A binder for this site on the plasmid stabilization protein from Polaribacter faces a mixed chemical problem. Aromatic and aliphatic side chains lie among many glutamates, across helices, strands and loops. Covering the greasy groups releases water, but covering a carboxylate is costly unless it gains a polar partner.

Target sequence: MIIKWTDLAYDSFEDEIDFIINKWNKKEALKFSVLVQGFLILLEENPYLGKMSSYKGFRQFVLSTQTKIWYKIDEKMEIIYISFFWNNKKHPTNLIKYLK

Starting antibody Fv: VH: DVQLQESGPSLVKPSQTLSLTCSVTGDSVSNRGWSWIRKFPGNRLEYMGYVTRLGVATYNPSLKSRISITRDTSKNQYYLDLNSVTTEDTATYYCANQNLNYWGQGTLVTVSA VL: DIVLTQSPATLSVTPGNSVSLSCRASQSIRFILHWYQQKSHESPRLLIKYASVRMSGIPSRFRGRGRGTRFRLSINSVETEDFGMYFCQQDKDFPPTFGGGTKLEIK

Folding the sequences together gives this model.
Amino acid sequence: MIIKWTDLAYDSFEDEIDFIINKWNKKEALKFSVLVQGFLILLEENPYLGKMSSYKGFRQFVLSTQTKIWYKIDEKMEIIYISFFWNNKKHPTNLIKYLK
Amino acid sequence: DVQLQESGPSLVKPSQTLSLTCSVTGDSVSNRGWSWIRKFPGNRLEYMGYVTRLGVATYNPSLKSRISITRDTSKNQYYLDLNSVTTEDTATYYCANQNLNYWGQGTLVTVSA
Amino acid sequence: DIVLTQSPATLSVTPGNSVSLSCRASQSIRFILHWYQQKSHESPRLLIKYASVRMSGIPSRFRGRGRGTRFRLSINSVETEDFGMYFCQQDKDFPPTFGGGTKLEIK
């Protein structure tokens, strides 16, 4: 399947990169970026790797101890929409805003 | 092991329809999305479009309504039709899977009077 | 469409030396850039996805890097089997687009 990113996905990815740089360094942020890139390749061939969430159409996958990736599948167009990255230290109320 | 093979005419006259077949072995045509790509003289590559597992096609806007990509699951094949060709459509045509990691050998199609 | 510009158009190298191939995008494609090798009379072969991830079976002498608009493919200690054309391809926006290629040839 083809992968596309929403604007929120780009913004939340950059937020995770900024968080890692501020807490640790650029080297650790690079490791996270490589982790994401490897996951996207795996996801292209295995779209259903993420668990179905209680929110209609959203799937989630644990990338690291701090970060989940949330995505949707358009079965008709065979597009995986990366929806956002979620840091588990954020308040759960903010998660609901991303999910609508 | 997935293998792809293009077939069709090597010469097509201007204004005619270019029709190519991609034969798939090692996987069912219904299990993946499939693409057509062409390479012009001078090494310029153009992505033409793809068809999904459900038979829904999406095309490069540069080809407008001239292009059709279809499939036949019983023959394990998918097809390219390009209408109203000109000499500018002379290229090597490749079939490939949607993710472009399995490619056919390519077939040269020359458009000439 | 997003335009990819590859440079140089031709790169002559003696086997054993290292080279770097450049790909520049007309707008940011983040890291969604892929590299292909095409030898004479062969189909394209996917080498690297997402700027830096080598595909299975690709030798470690191939390394990709870059983000945004500037990308490089490095080949350390070029082998005779490495000669051919190299293309970059963006997959951020539909339609996917390709660079004009770099020909790697023996010096």

All structures and effects here are computed, with outcomes taken from a predicted rating of the interface rather than from experiment. Numbering runs sequentially along each chain. Binder residues are marked heavy or light, and unmarked residues are the target's. Each mutant is compared with the reference, the best design so far.

True or false: heavy L54N, heavy N99H and light F31V together would favor binding.

Result: False; they are predicted to disfavor it strongly, and no reliable pose emerges. In the reference, light F31 in CDR-L1 nestles against W5, F13, Q37 and L40, heavy N99 hydrogen-bonds to E45, and heavy L54 is peripheral. Valine may be too small to replace the ring, but the three edits cannot be separated.

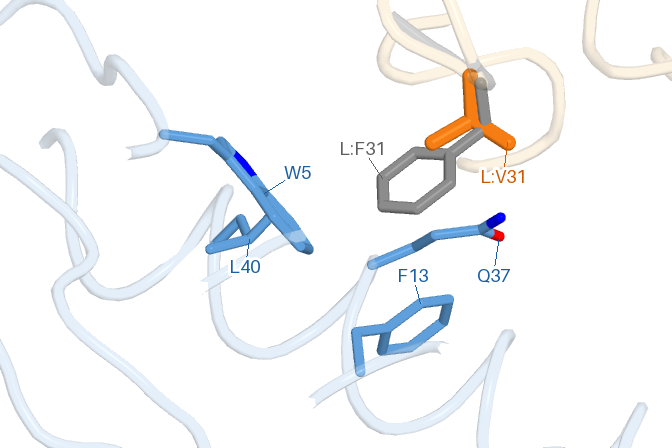
Light F31V, laid onto the earlier pose, near W5, F13, Q37 and L40, with the old side chain gray, the new one orange and target residues blue. Each close-up shows one of several predicted models, with close polar atoms joined by dashes; some don't hold up in repeat predictions, and the text doesn't count them.

Would heavy Y50F with light F31Y make the binder better?

Result: Probably not; it looks far worse and cannot be placed with confidence. Heavy Y50 in CDR-H2 touches I2 and hydrogen-bonds to the M77 backbone. The pair removes its hydroxyl and adds one in the largely nonpolar surroundings of light F31. Either could hurt.

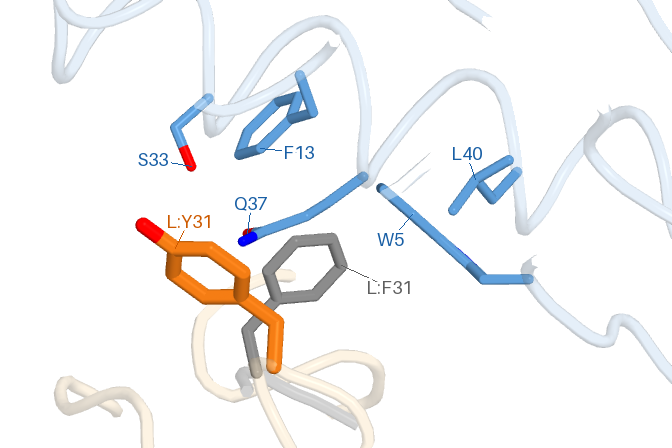
Light F31Y with W5, F13, S33, Q37 and L40.

Does the light F31H mutant hold onto the target as well as before?

Result: No, it is predicted to hold far less well, again without a trustworthy pose. This single edit isolates the position. Histidine is aromatic but smaller and more polar than phenylalanine, so a ring alone seems insufficient beside W5, F13 and L40.

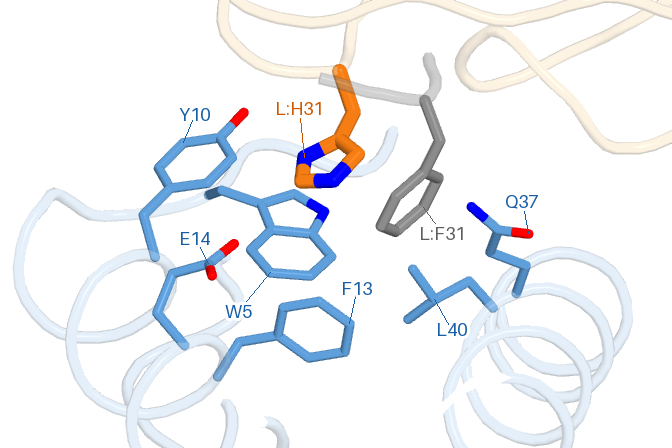
Light F31H with W5, Y10, F13, E14, Q37 and L40.

Does the mutant with heavy N99V and heavy N101D show enhanced affinity?

Result: No, predicted affinity is comparable. In CDR-H3, heavy V99 trades the hydrogen bond to E45 for packing against E44, while heavy D101 puts a like charge near E45. Heavy Q98 gains a bond to the E78 backbone. Gains and losses may cancel.

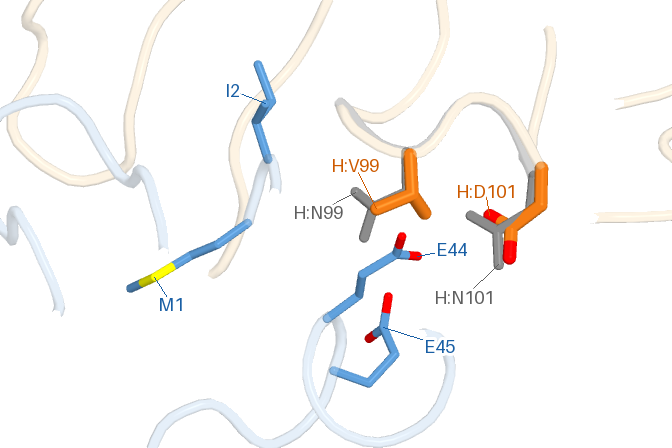
Heavy N99V and heavy N101D with M1, I2, E44 and E45.

What does light I32V do to the strength of the complex?

Result: Nothing notable in the prediction. This CDR-L1 isoleucine only grazes W5 and Y10, and valine still grazes Y10, so little packing seems at stake. Heavy R53 also loses its salt bridge to E75 without evident cost.

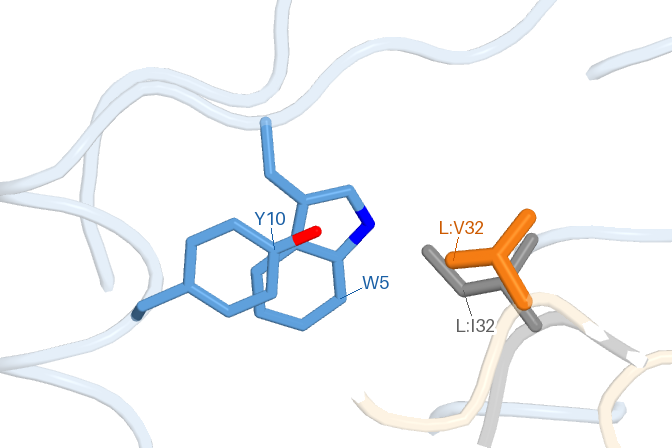
Light I32V with W5 and Y10.

Determine whether binding rises after heavy T52R, heavy Q98N and light S52H.

Result: No, predicted binding falls sharply, leaving the pose uncertain. In the reference, heavy T52 rests against M77 and E78, heavy Q98 meets M1 and I2, and light S52 hydrogen-bonds to Q37. Larger residues could crowd the two small sites, and asparagine shortens the reach of the glutamine, but none is tested alone.

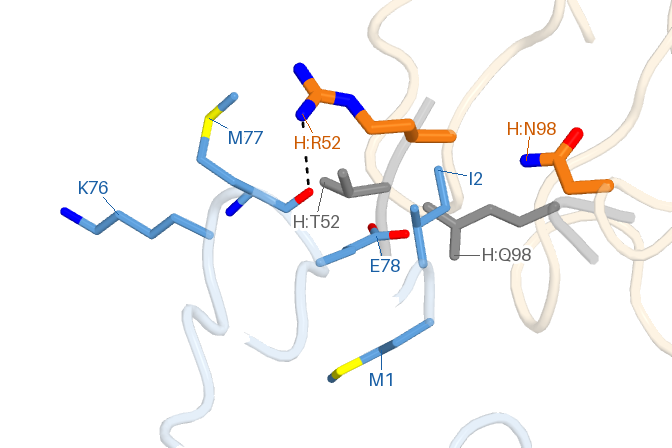
Heavy T52R and heavy Q98N with M1, I2, K76, M77 and E78.

True or false: heavy Y50P with light F94Y would favor binding.

Result: False; the pair is predicted to disfavor it. Proline keeps neither the I2 contact nor the bond to M77, while light 94 in CDR-L3 only brushes K4 with either ring. Elsewhere, heavy N99 loses its bond to E45, light F31 its contact with L40, and light Y50 its packing against E44. Proline is the likelier cause, though unproven.

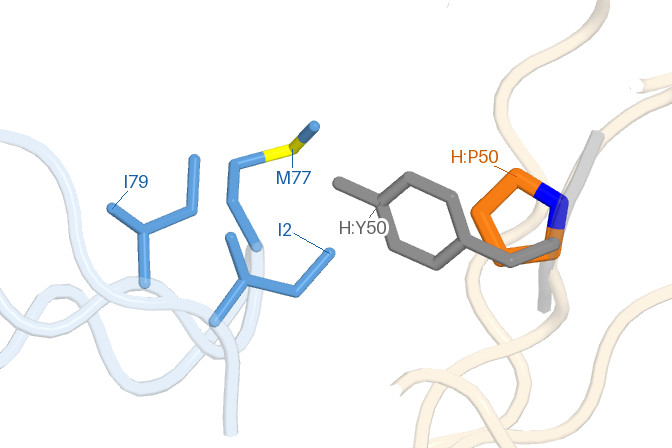
Heavy Y50P with I2, M77 and I79.

Would heavy R53S with light R30H make the binder better?

Result: Probably, yes; this mutant becomes the reference. In CDR-H2, serine gives up the salt bridges to E75 and E78, but keeps the backbone bond to E78 and adds a side-chain hydrogen bond to it. Light H30 lies against Y10 as arginine did, and light I32 now joins it, although heavy Y50 loses its bond to M77. A short hydroxyl may suit E78 better than a flexible charge, but the credit belongs to the pair.

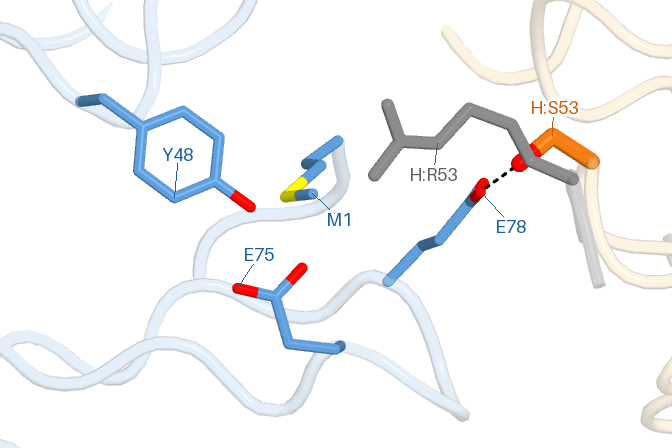
Heavy R53S with M1, Y48, E75 and E78.

Does the light F31N mutant hold onto the target as well as before?

Result: No, its modelled hold is far weaker. Asparagine merely skims W5 and Q37 and leaves F13 and L40. Light I32 loses Y10 and heavy Y50 loses I2, and new contacts at M77 and K4 do not compensate. Together with the valine, tyrosine and histidine mutants, this suggests a need for a large, wholly nonpolar side chain.

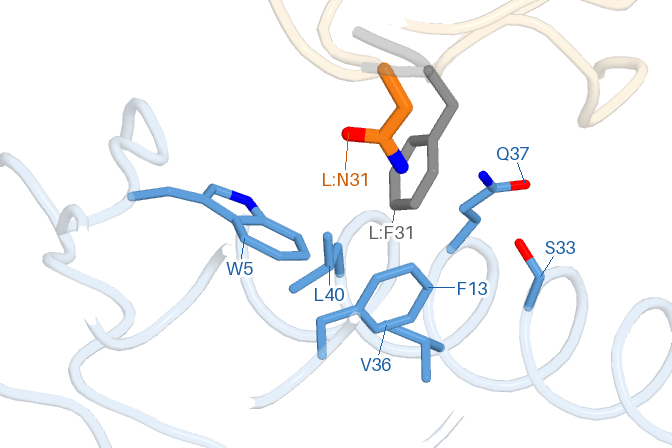
Light F31N with W5, F13, S33, V36, Q37 and L40.

Does the mutant with light I32V and light Y50T show enhanced affinity?

Result: No, predicted affinity is greatly diminished. Light Y50 in CDR-L2 spans Q37, L40 and I41 on a target helix and hydrogen-bonds to E44, whereas threonine reaches only Q37. Contacts appear at M77 and K4 here too. The tyrosine is probably the main loss, since light I32V was neutral earlier, although it now sacrifices real packing against Y10.

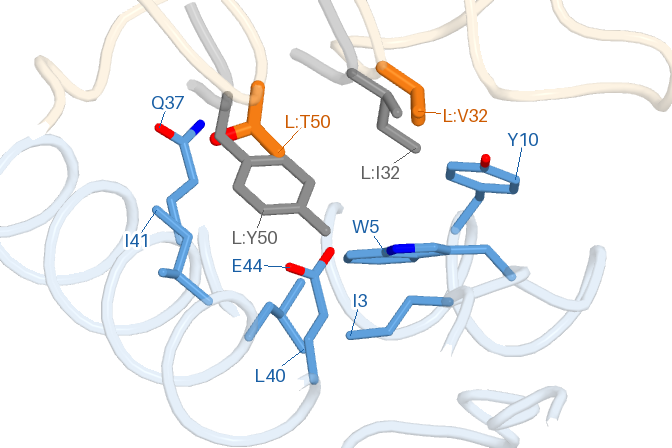
Light Y50T and light I32V with I3, W5, Y10, Q37, L40, I41 and E44.

What does heavy S53Q do to the strength of the complex?

Result: It weakens the modelled complex greatly. Glutamine keeps the backbone bond to E78 but replaces serine's side-chain bond with simple packing. Arginine and serine both offered E78 a polar side-chain interaction, which may be what matters. The contacts hardly explain so large a drop, especially as heavy Y50 regains its bond to M77.

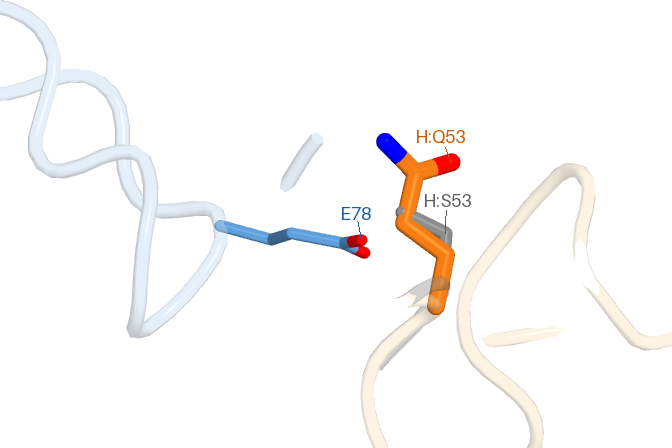
Heavy S53Q with E78.

Determine whether binding rises after heavy Q98N and light H30R.

Result: No, computed binding falls steeply. Heavy N98 still meets I2, and light R30 still meets Y10. Nearby, light F31 loses L40 and light I32 loses Y10, while light D91 gains a salt bridge to K4. Looser hydrophobic packing may be responsible, but it cannot be pinned on either edit.

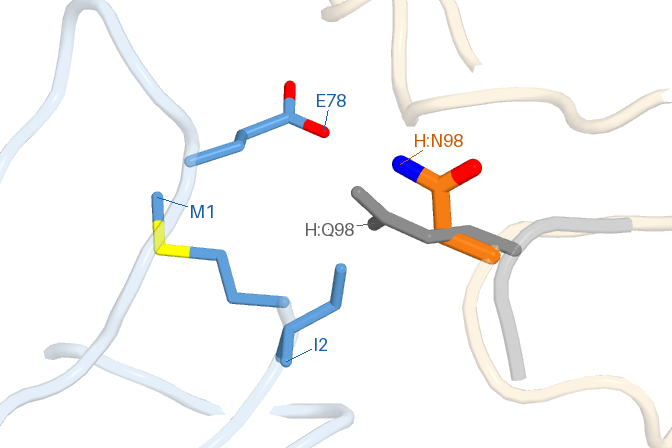
Heavy Q98N with M1, I2 and E78.

True or false: heavy S53G, light I32N and light K49N together would favor binding.

Result: False; they are predicted to disfavor it. Heavy G53 keeps only the backbone bond to E78, and light N32 draws back from Y10. Light N49, in the framework, still touches I41 but lacks lysine's salt bridge to E44. Each edit removes an interaction, and their shares are unknown.

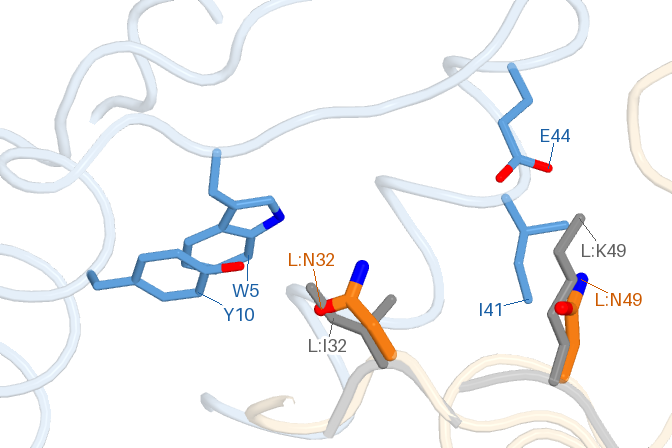
Light K49N and light I32N with W5, Y10, I41 and E44.

Would light D91S make the binder better?

Result: Probably, yes, and it becomes the reference. This CDR-L3 position has only faint contact with the target, at I3 before and at I3 and K4 after. Farther away, heavy Y50 recovers its bond to M77 and heavy N99 bonds to the M1 backbone. The benefit seems indirect, perhaps from removing a poorly paired negative charge.

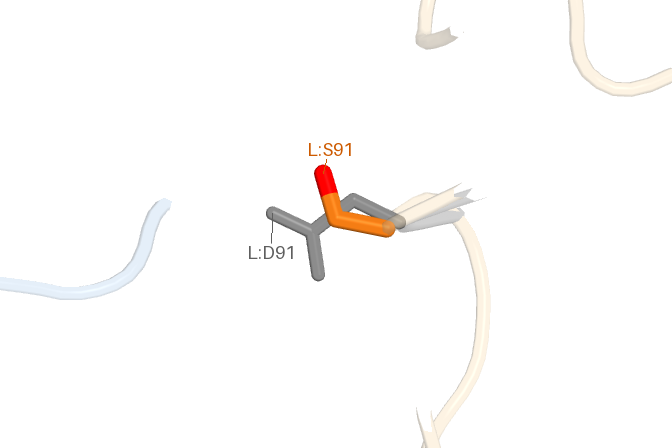
Light D91S, with no target residue close enough to be drawn.

Does the light Y50I mutant hold onto the target as well as before?

Result: No, it is expected to hold far less well. Isoleucine still covers Q37, L40 and I41 but loses both the packing and the hydrogen bond at E44. Heavy N99 also lets go of M1, and light I32 of Y10. Like threonine, it suggests that this site needs tyrosine's reach and polar tip as well as its greasy surface.

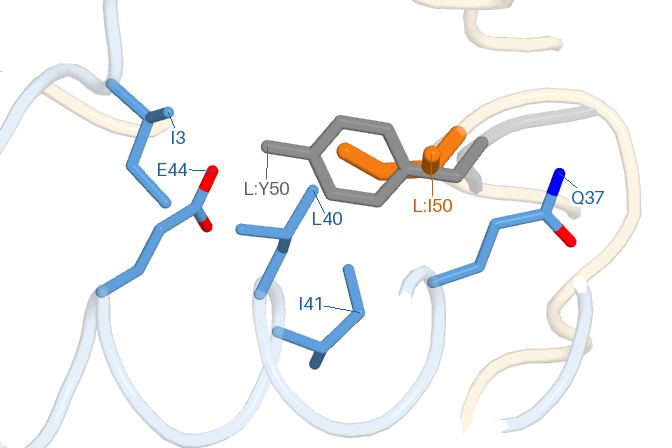
Light Y50I with I3, Q37, L40, I41 and E44.

Does the mutant with heavy G33A, heavy L54E and heavy N99L show enhanced affinity?

Result: Yes, predicted affinity is enhanced, and all three edits are kept. Heavy A33 in CDR-H1 makes a backbone hydrogen bond to E78, which glycine scarcely reached. Heavy L99 exchanges the bond to M1 for packing against I2 and E44, while heavy E54 stays peripheral. Light S91 gains a backbone bond to K4, and heavy Y50 loses I2. Leucine may bridge a gap that the shorter valine did not, but no edit is isolated.

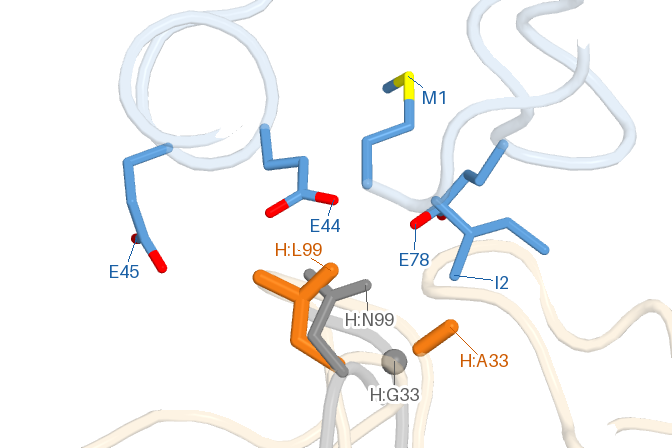
Heavy N99L and heavy G33A with M1, I2, E44, E45 and E78.

This mutant is the best overall, with a confidently modelled interface and a far better predicted rating than the start. It carries heavy G33A, R53S, L54E and N99L, and light R30H and D91S.

Final design: VH: DVQLQESGPSLVKPSQTLSLTCSVTGDSVSNRAWSWIRKFPGNRLEYMGYVTSEGVATYNPSLKSRISITRDTSKNQYYLDLNSVTTEDTATYYCANQLLNYWGQGTLVTVSA VL: DIVLTQSPATLSVTPGNSVSLSCRASQSIHFILHWYQQKSHESPRLLIKYASVRMSGIPSRFRGRGRGTRFRLSINSVETEDFGMYFCQQSKDFPPTFGGGTKLEIK

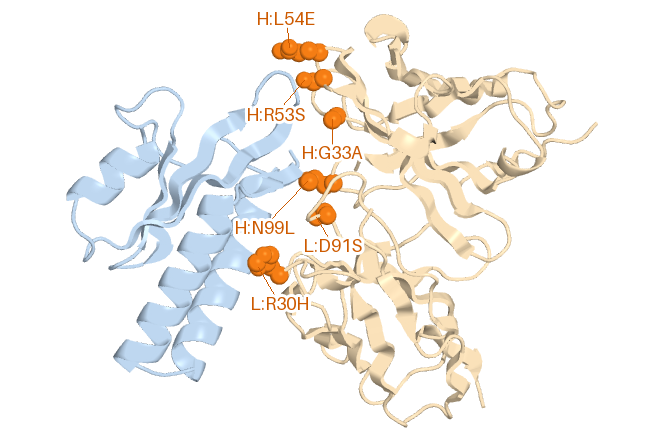
The final complex, with the target pale blue, the binder pale orange and side chains that differ from the start as orange spheres.

For this target, the predictions most clearly favor phenylalanine at light 31 against W5, F13, Q37 and L40, tyrosine at light 50 reaching along the helix to E44, serine at heavy 53 bonded to E78, and serine over aspartate at light 91. Support from combined edits extends to histidine and isoleucine at light 30 and 32 beside Y10, lysine at light 49 for E44, tyrosine at heavy 50 for M77, alanine at heavy 33 near E78, and glutamine and leucine at heavy 98 and 99 over I2. They argue against smaller or more polar residues at light 31, shorter ones at light 50, and glutamine at heavy 53. Despite the many glutamates, they give no reason to prize every salt bridge over close packing and well-placed hydrogen bonds.